Client: The target is a PadR family transcriptional regulator from unclassified Candidatus Micrarchaeota: MKAQESKALRRLKESLTTGNLWLSILTLLKKRDCYAYEISPLIKKQFGFEMNLIMGYLVLYKMEADGLISSYHMERKKYYKIIPFGKKQLENGKKLLTSTAARFG

The starting nanobody, numbered sequentially along its chain, is: EVKLVESGGGLVQPGGSLRLSCAASGSMSRFVIVGWYRQTPGKQRDLVADILGQSITKYGDSVKGRFTISRDNTKNTVYLQMNSLKPEDTAVYYCYGLTLDDETYWGQGTQVTVSS

Here is the predicted structure of the unmutated complex.
Amino acid sequence: MKAQESKALRRLKESLTTGNLWLSILTLLKKRDCYAYEISPLIKKQFGFEMNLIMGYLVLYKMEADGLISSYHMERKKYYKIIPFGKKQLENGKKLLTSTAARFG
Amino acid sequence: EVKLVESGGGLVQPGGSLRLSCAASGSMSRFVIVGWYRQTPGKQRDLVADILGQSITKYGDSVKGRFTISRDNTKNTVYLQMNSLKPEDTAVYYCYGLTLDDETYWGQGTQVTVSS
Repeated sequence: MKAQESKALRRLKESLTTGNLWLSILTLLKKRDCYAYEISPLIKKQFGFEMNLIMGYLVLYKMEADGLISSYHMERKKYYKIIPFGKKQLENGKKLLTSTAARFG
Repeated sequence: EVKLVESGGGLVQPGGSLRLSCAASGSMSRFVIVGWYRQTPGKQRDLVADILGQSITKYGDSVKGRFTISRDNTKNTVYLQMNSLKPEDTAVYYCYGLTLDDETYWGQGTQVTVSS
């Protein structure tokens, strides 16, 4: 049964993974601060999908601009840290997904 | 080995303008993010402005509308145009670059002083 999936289902899977990468990234950052290069393997380990490294930098950049995370420099790396607004938005996103799924019956 | 060298700092009166330049000794295109931070004594370096790739920019709240960052890979240079300068903009300004393998590079800094 895993040999075929509809384009619609594939699009949904992409939306829930690479299409909303901020959810996965914030979940990782709740556990500890990370630099960008290590996030891709952590996403694969915890969420089972591949993250393009360039996309990771783009998403982190926009997440910081949106006030979901902050960054700091340590030992020649740029680390990212989830901040209170980011924690609140993650919880809101989880609730939205849960309630939306429930509405499908 | 890439070196970042800032120029264009100096003394300027409130309301004045300065243009900072940062030259790279290697290829500027190897940086996924380039930009400017500033630091006053006793404080951490704060973001002034940066560019992701060629055109996606981010500015610190205190400089939005007054400062403009730009990047010219053919000249291997990143610029910071600073207008409507205030005494609060007084700081050492550092050029910054981040590579795709997450290495950070910093210039030596250039002093900007805004005072009458």

Consultant: All structures and outcomes here come from prediction, and none reflects a measured affinity.

Client: Would you expect I33W/D50L to help this binder engage the target?

Consultant: No, it is predicted to hinder engagement severely. Binder Ile33 in CDR1 and Asp50 in CDR2 both lie against target Tyr61, and Asp50 hydrogen-bonds to it. The mutant has no reliable bound structure. Added bulk or lost polar bonding could be responsible.

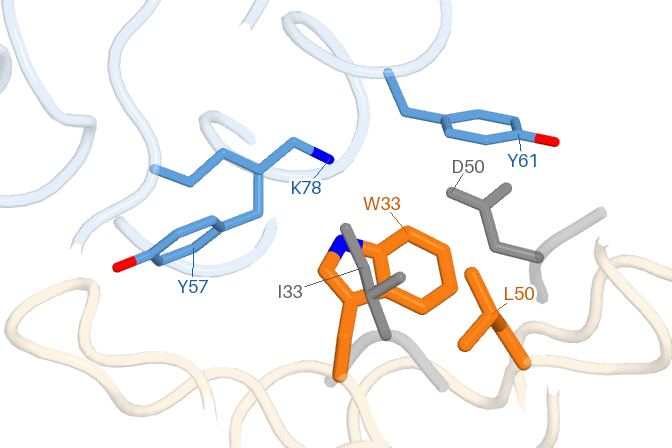
I33W/D50L near target Tyr57, Tyr61 and Lys78, with old side chains gray, new ones orange and target residues blue. Only one of the repeated predictions is pictured each time, with dashes for its possible hydrogen bonds; the text counts only contacts that most of the models share.

Client: Tell me whether T57Y affects binding.

Consultant: It seems to: predicted binding weakens. Binder Thr57 in CDR2 only grazes target Tyr61, yet with tyrosine the docking becomes uncertain. The contacts don't explain why.

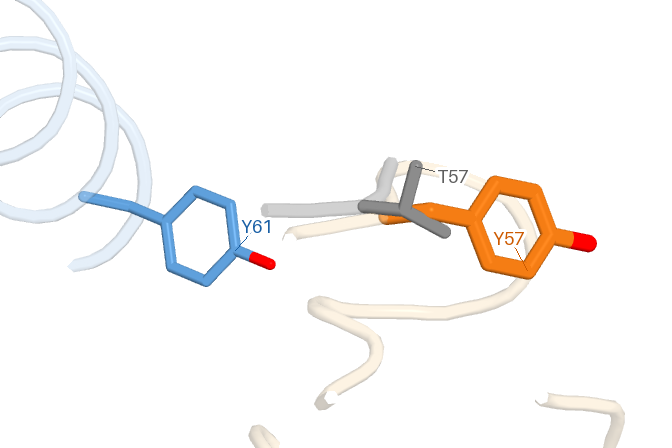
T57Y beside target Tyr61.

Client: What's L98Y likely to do to binding?

Consultant: Likely diminish it, by the predictions. Binder Leu98 in CDR3 nestles against target Tyr57 and Lys78. The mutant cannot be placed confidently, perhaps because a rigid ring fits poorly there.

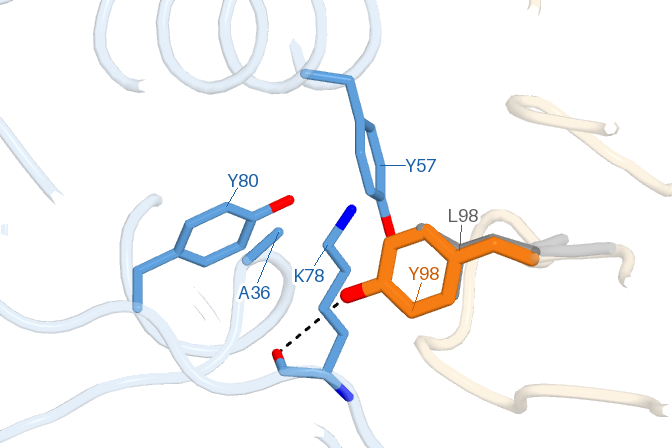
L98Y among target Ala36, Tyr57, Lys78 and Tyr80.

Client: Would you expect D102Y to help engagement?

Consultant: No, I'd expect it to hinder engagement greatly. Binder Asp102 in CDR3 touches target Tyr35, Tyr37 and Lys77, and hydrogen-bonds to target Tyr57 and the Ala36 backbone. Tyrosine yields no dependable complex and is probably too large for this niche.

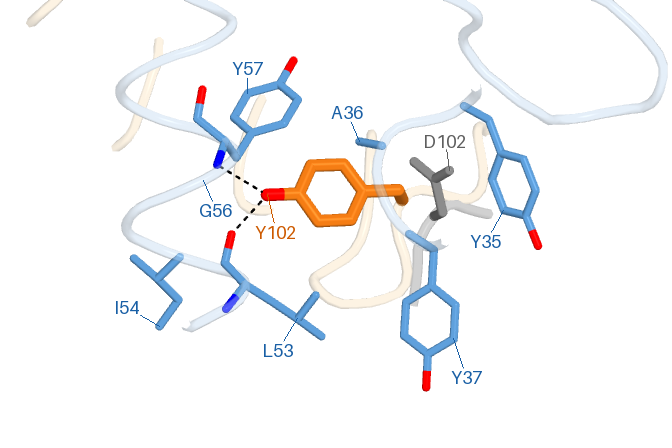
D102Y with target Tyr35, Ala36, Tyr37 and Tyr57.

Client: Tell me whether D101F affects binding.

Consultant: It doesn't appear to in the predictions. Binder Asp101 in CDR3 skims target Tyr37, Tyr57 and Lys77. Phenylalanine rests against that Tyr37 without evident benefit, so the starting design remains the baseline.

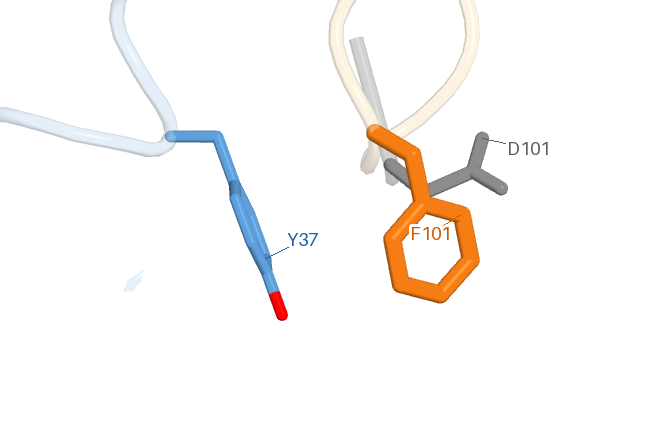
D101F beside target Tyr37.

Client: What's D102W likely to do?

Consultant: Likely diminish binding sharply, as modelled, with no convincing bound arrangement. Like tyrosine, tryptophan probably crowds the spot where binder Asp102 hydrogen-bonds to target Ala36 and Tyr57.

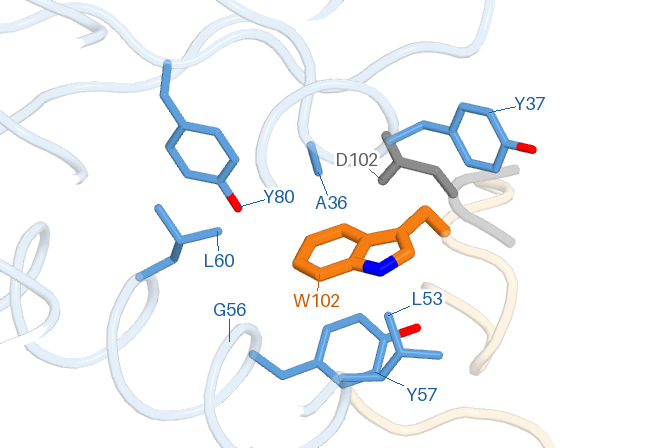
D102W with target Ala36, Tyr37, Tyr57 and Tyr80.

Client: Would you expect L52I/D101S to help?

Consultant: No, it is predicted to hinder engagement. Binder Leu52 in CDR2 covers target Leu58 and Tyr61, while binder Asp101 makes only glancing contact. The mutant's placement is uncertain. Isoleucine's branch near the backbone might spoil the fit, but neither mutation is isolated.

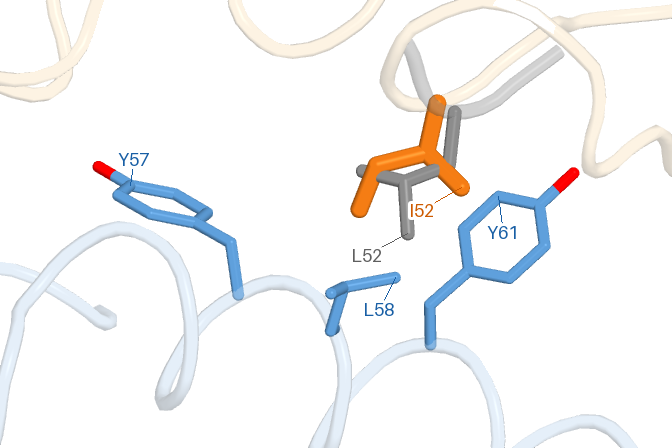
L52I near target Tyr57, Leu58 and Tyr61.

Client: Tell me whether Y96R/D101Y affects binding.

Consultant: It seems to: computed binding weakens greatly, and no trustworthy complex emerges. Binder Tyr96, at the base of CDR3, leans on target His73. Since D101F shows that a ring is tolerated at 101, I suspect Y96R, though the pair cannot prove it.

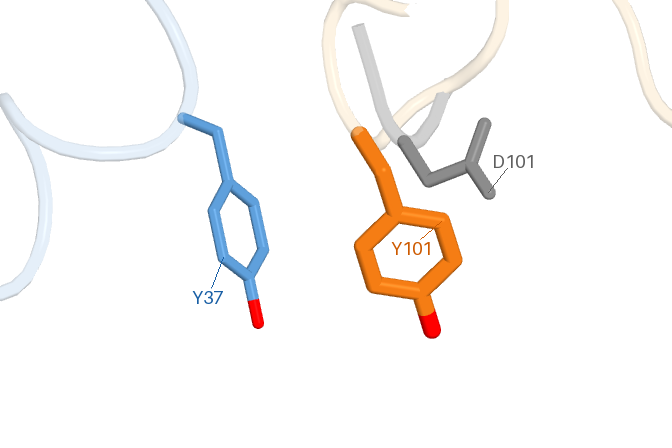
D101Y beside target Tyr37.

Client: What's K58R likely to do?

Consultant: Likely nothing, by the predictions. Binder Lys58 in CDR2 touches target Tyr61 and Ala65, forms a salt bridge with target Glu64, and lies near the like charge of target Lys78. Arginine, also long and positive, preserves all this except the Ala65 contact. The baseline stays.

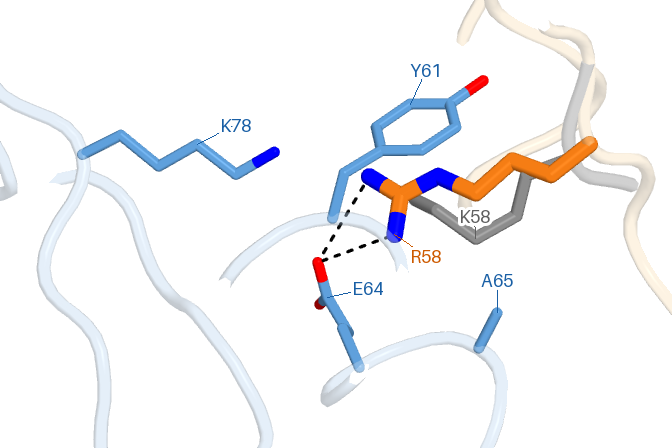
K58R with target Tyr61, Glu64, Ala65 and Lys78.

Client: Would you expect T104L to help engagement?

Consultant: No, I'd expect it to hinder engagement. Binder Thr104 in CDR3 lies along target Arg76 and Lys77, hydrogen-bonding to the Arg76 backbone through both its backbone and its hydroxyl. Leucine lacks that hydroxyl, which may be why this design docks unreliably.

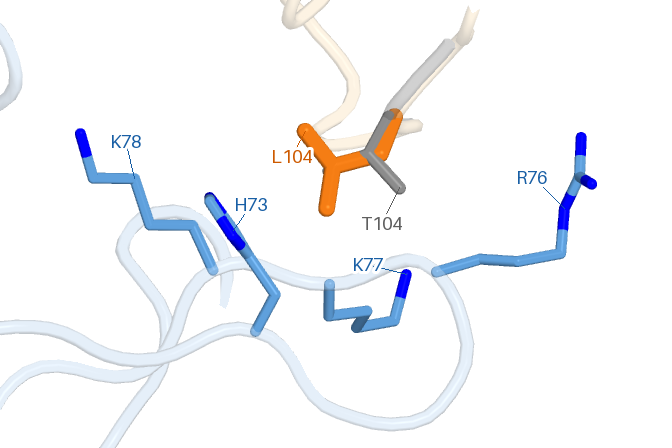
T104L near target His73, Arg76, Lys77 and Lys78.

Client: Tell me whether I33P affects binding.

Consultant: It seems to: predicted binding weakens drastically, leaving the bound structure uncertain. Proline may both lose binder Ile33's packing against target Tyr61 and distort CDR1.

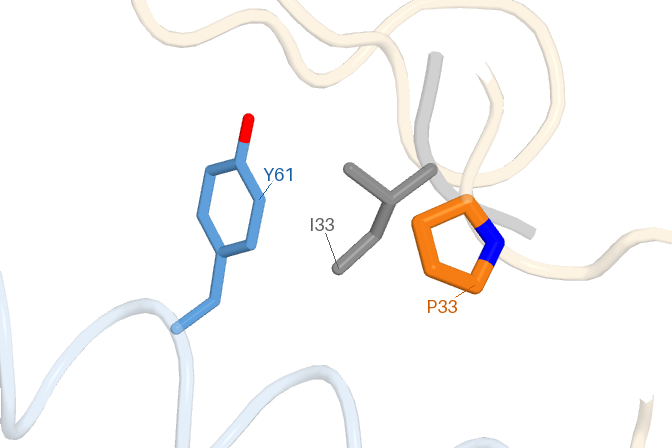
I33P beside target Tyr61.

Client: What's L52P likely to do?

Consultant: Likely diminish predicted binding a great deal, with no reliable complex. Proline constrains the backbone and probably cannot match binder Leu52's reach toward target Leu58 and Tyr61.

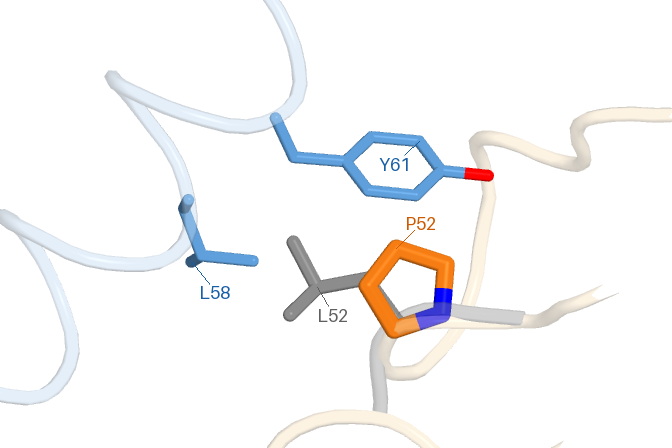
L52P near target Leu58 and Tyr61.

Client: Would you expect K58L to help?

Consultant: No, it is predicted to hinder engagement, and the docking is doubtful. Leucine cannot keep binder Lys58's salt bridge to target Glu64, but the trouble could instead be a branched, oily side chain beside that acid.

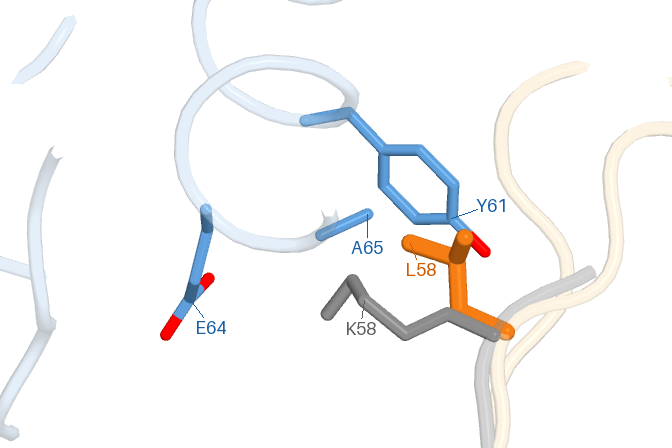
K58L overlaid on the baseline's pose, with target Tyr61, Glu64 and Ala65.

Client: Tell me whether T99D affects binding.

Consultant: It seems to: predicted binding improves, making this the new baseline. Binder Thr99 in CDR3 has a backbone hydrogen bond to target Tyr57. Aspartate only brushes that tyrosine, while binder Asp102 gains packing against it. The loop may settle differently, but the contacts offer no clear explanation.

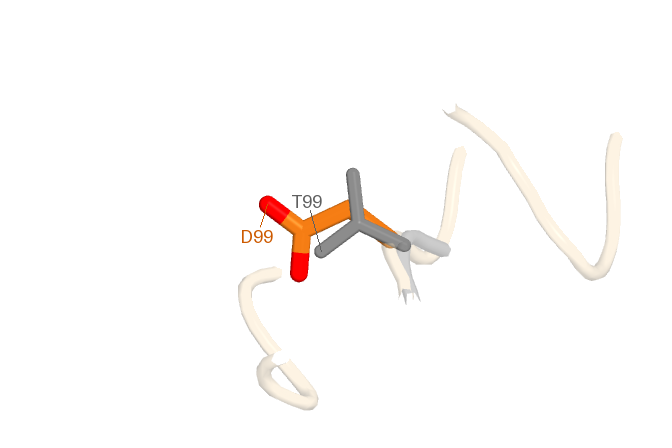
T99D, with no target residue close enough to draw.

Client: What's D50Y/L98S likely to do to that baseline?

Consultant: Likely diminish binding severely, as computed, without a credible bound structure. It replaces binder Asp50, which hydrogen-bonds to target Tyr61, and shortens binder Leu98, which meets target Tyr57 and Lys78. Either change could account for the loss.

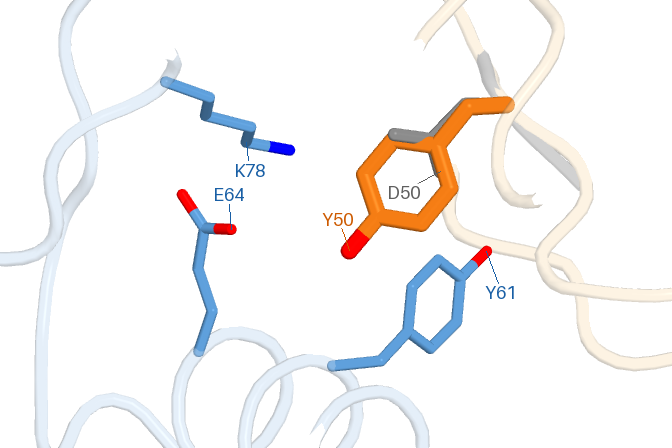
D50Y overlaid on the baseline's pose, with target Tyr61, Glu64 and Lys78.

Client: Would you expect L52F to help engagement?

Consultant: Yes, it is predicted to help, and it joins T99D in the baseline. Binder Phe52 keeps leucine's contacts with target Leu58 and Tyr61 and also reaches target Tyr57. A broad ring plausibly covers this hydrophobic helix face more fully.

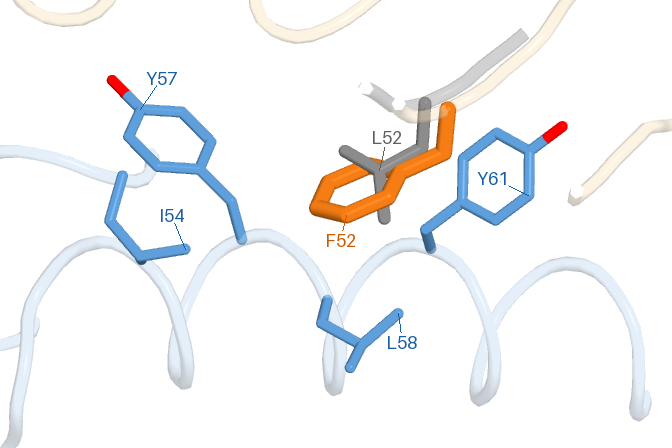
L52F with target Ile54, Tyr57, Leu58 and Tyr61.

Client: Tell me whether D102S affects binding.

Consultant: It seems to: modelled binding improves, and the mutation is carried forward. In the baseline, binder Asp102 presses against target Tyr35, Ala36, Tyr37, Tyr57 and Lys77. Serine packs only against Tyr35 and gives up the Ala36 hydrogen bond, but keeps those to target Tyr57 and the Tyr37 backbone. Binder Thr104 also gains contact with target Lys78. A small, neutral hydroxyl may suit this niche because it hydrogen-bonds without the cost of burying a charge.

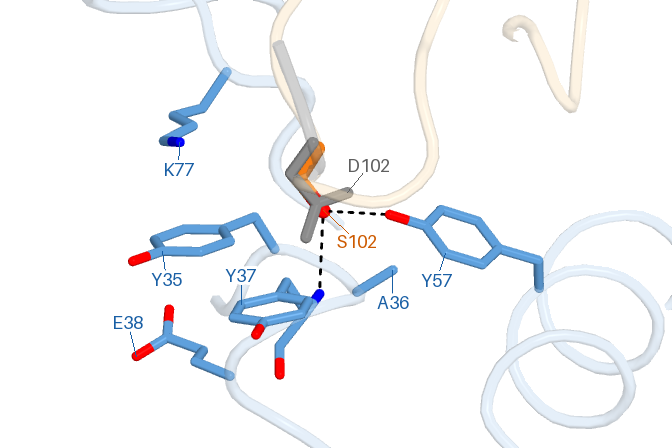
D102S with target Tyr35, Ala36, Tyr37, Tyr57 and Lys77.

Client: What's K58G/D101R likely to do?

Consultant: Likely enhance predicted binding, so both enter the baseline. Binder Gly58 retains a backbone hydrogen bond to target Tyr61 but sheds lysine's packing, its salt bridge and its charge near target Lys78. Binder Arg101 lies against target Tyr37, whereas Asp101 in the preceding baseline has a backbone hydrogen bond to target Lys77. Target His73 also switches its hydrogen bond from binder Tyr37 to binder Tyr96. Less repulsion or the new arginine contact might help, but neither mutation can take sole credit.

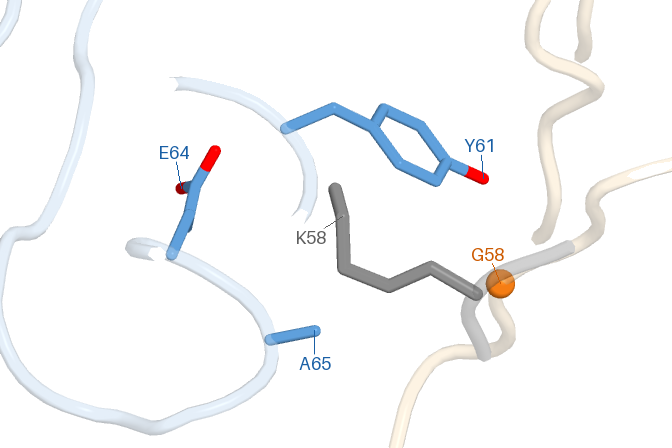
K58G near target Tyr61, Glu64 and Ala65.

Client: Would you expect R30I to help engagement?

Consultant: No, predicted engagement seems unaffected, and the baseline stays. Neither arginine nor isoleucine at this CDR1 position makes consistent contact with the target.

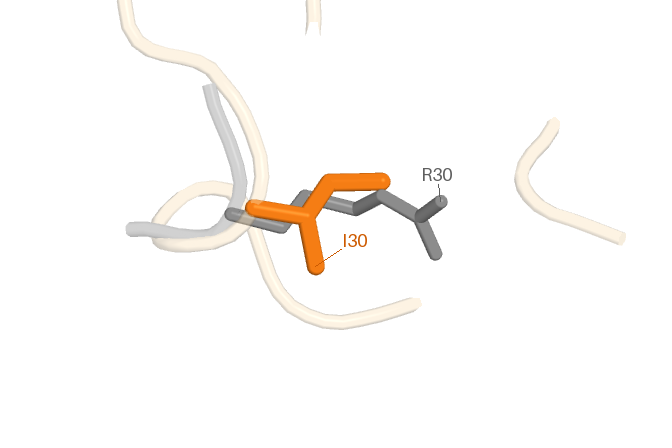
R30I, with no target residue close enough to draw.

Client: Which design is best overall?

Consultant: The one carrying L52F/K58G/T99D/D101R/D102S. It has a confidently modelled interface and is predicted to bind far better than the start: EVKLVESGGGLVQPGGSLRLSCAASGSMSRFVIVGWYRQTPGKQRDLVADIFGQSITGYGDSVKGRFTISRDNTKNTVYLQMNSLKPEDTAVYYCYGLDLRSETYWGQGTQVTVSS

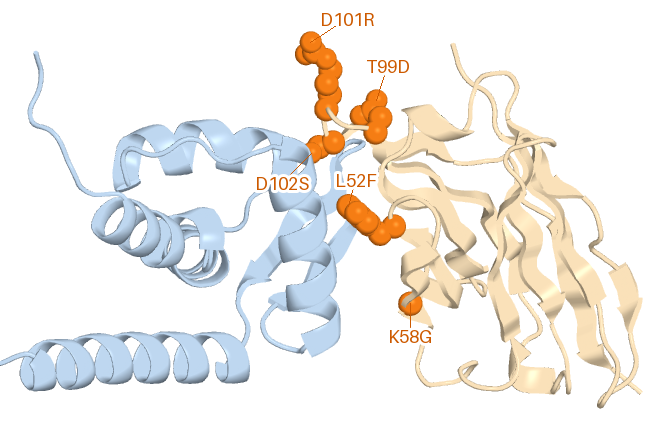
The whole final complex, with the target pale blue, the binder pale orange and the mutated side chains as orange spheres.

Client: What does this target want from a binder?

Consultant: The predictions favor hydrophobic cover over target Tyr57, Leu58 and Tyr61, supplied by binder Val32, Ile33, Leu98, Leu100 and an aromatic ring at 52, with Asp50 hydrogen-bonding alongside. In CDR3 they favor a small polar side chain at 102, aspartate at 99, and threonine at 104 to bond with the target's Arg76 backbone. Binder Glu103 pairs with target Arg76 and Lys77, while binder Tyr37, Tyr96 and Trp106 surround target His73, though no single mutation tests those contacts.

Glycine at binder position 58 and arginine at 101 are favored together, so the salt bridge to target Glu64 appears dispensable. The predictions argue against proline at binder positions 33 and 52, tyrosine at 57 and 98, leucine at 58 and 104, and bulky rings at 102.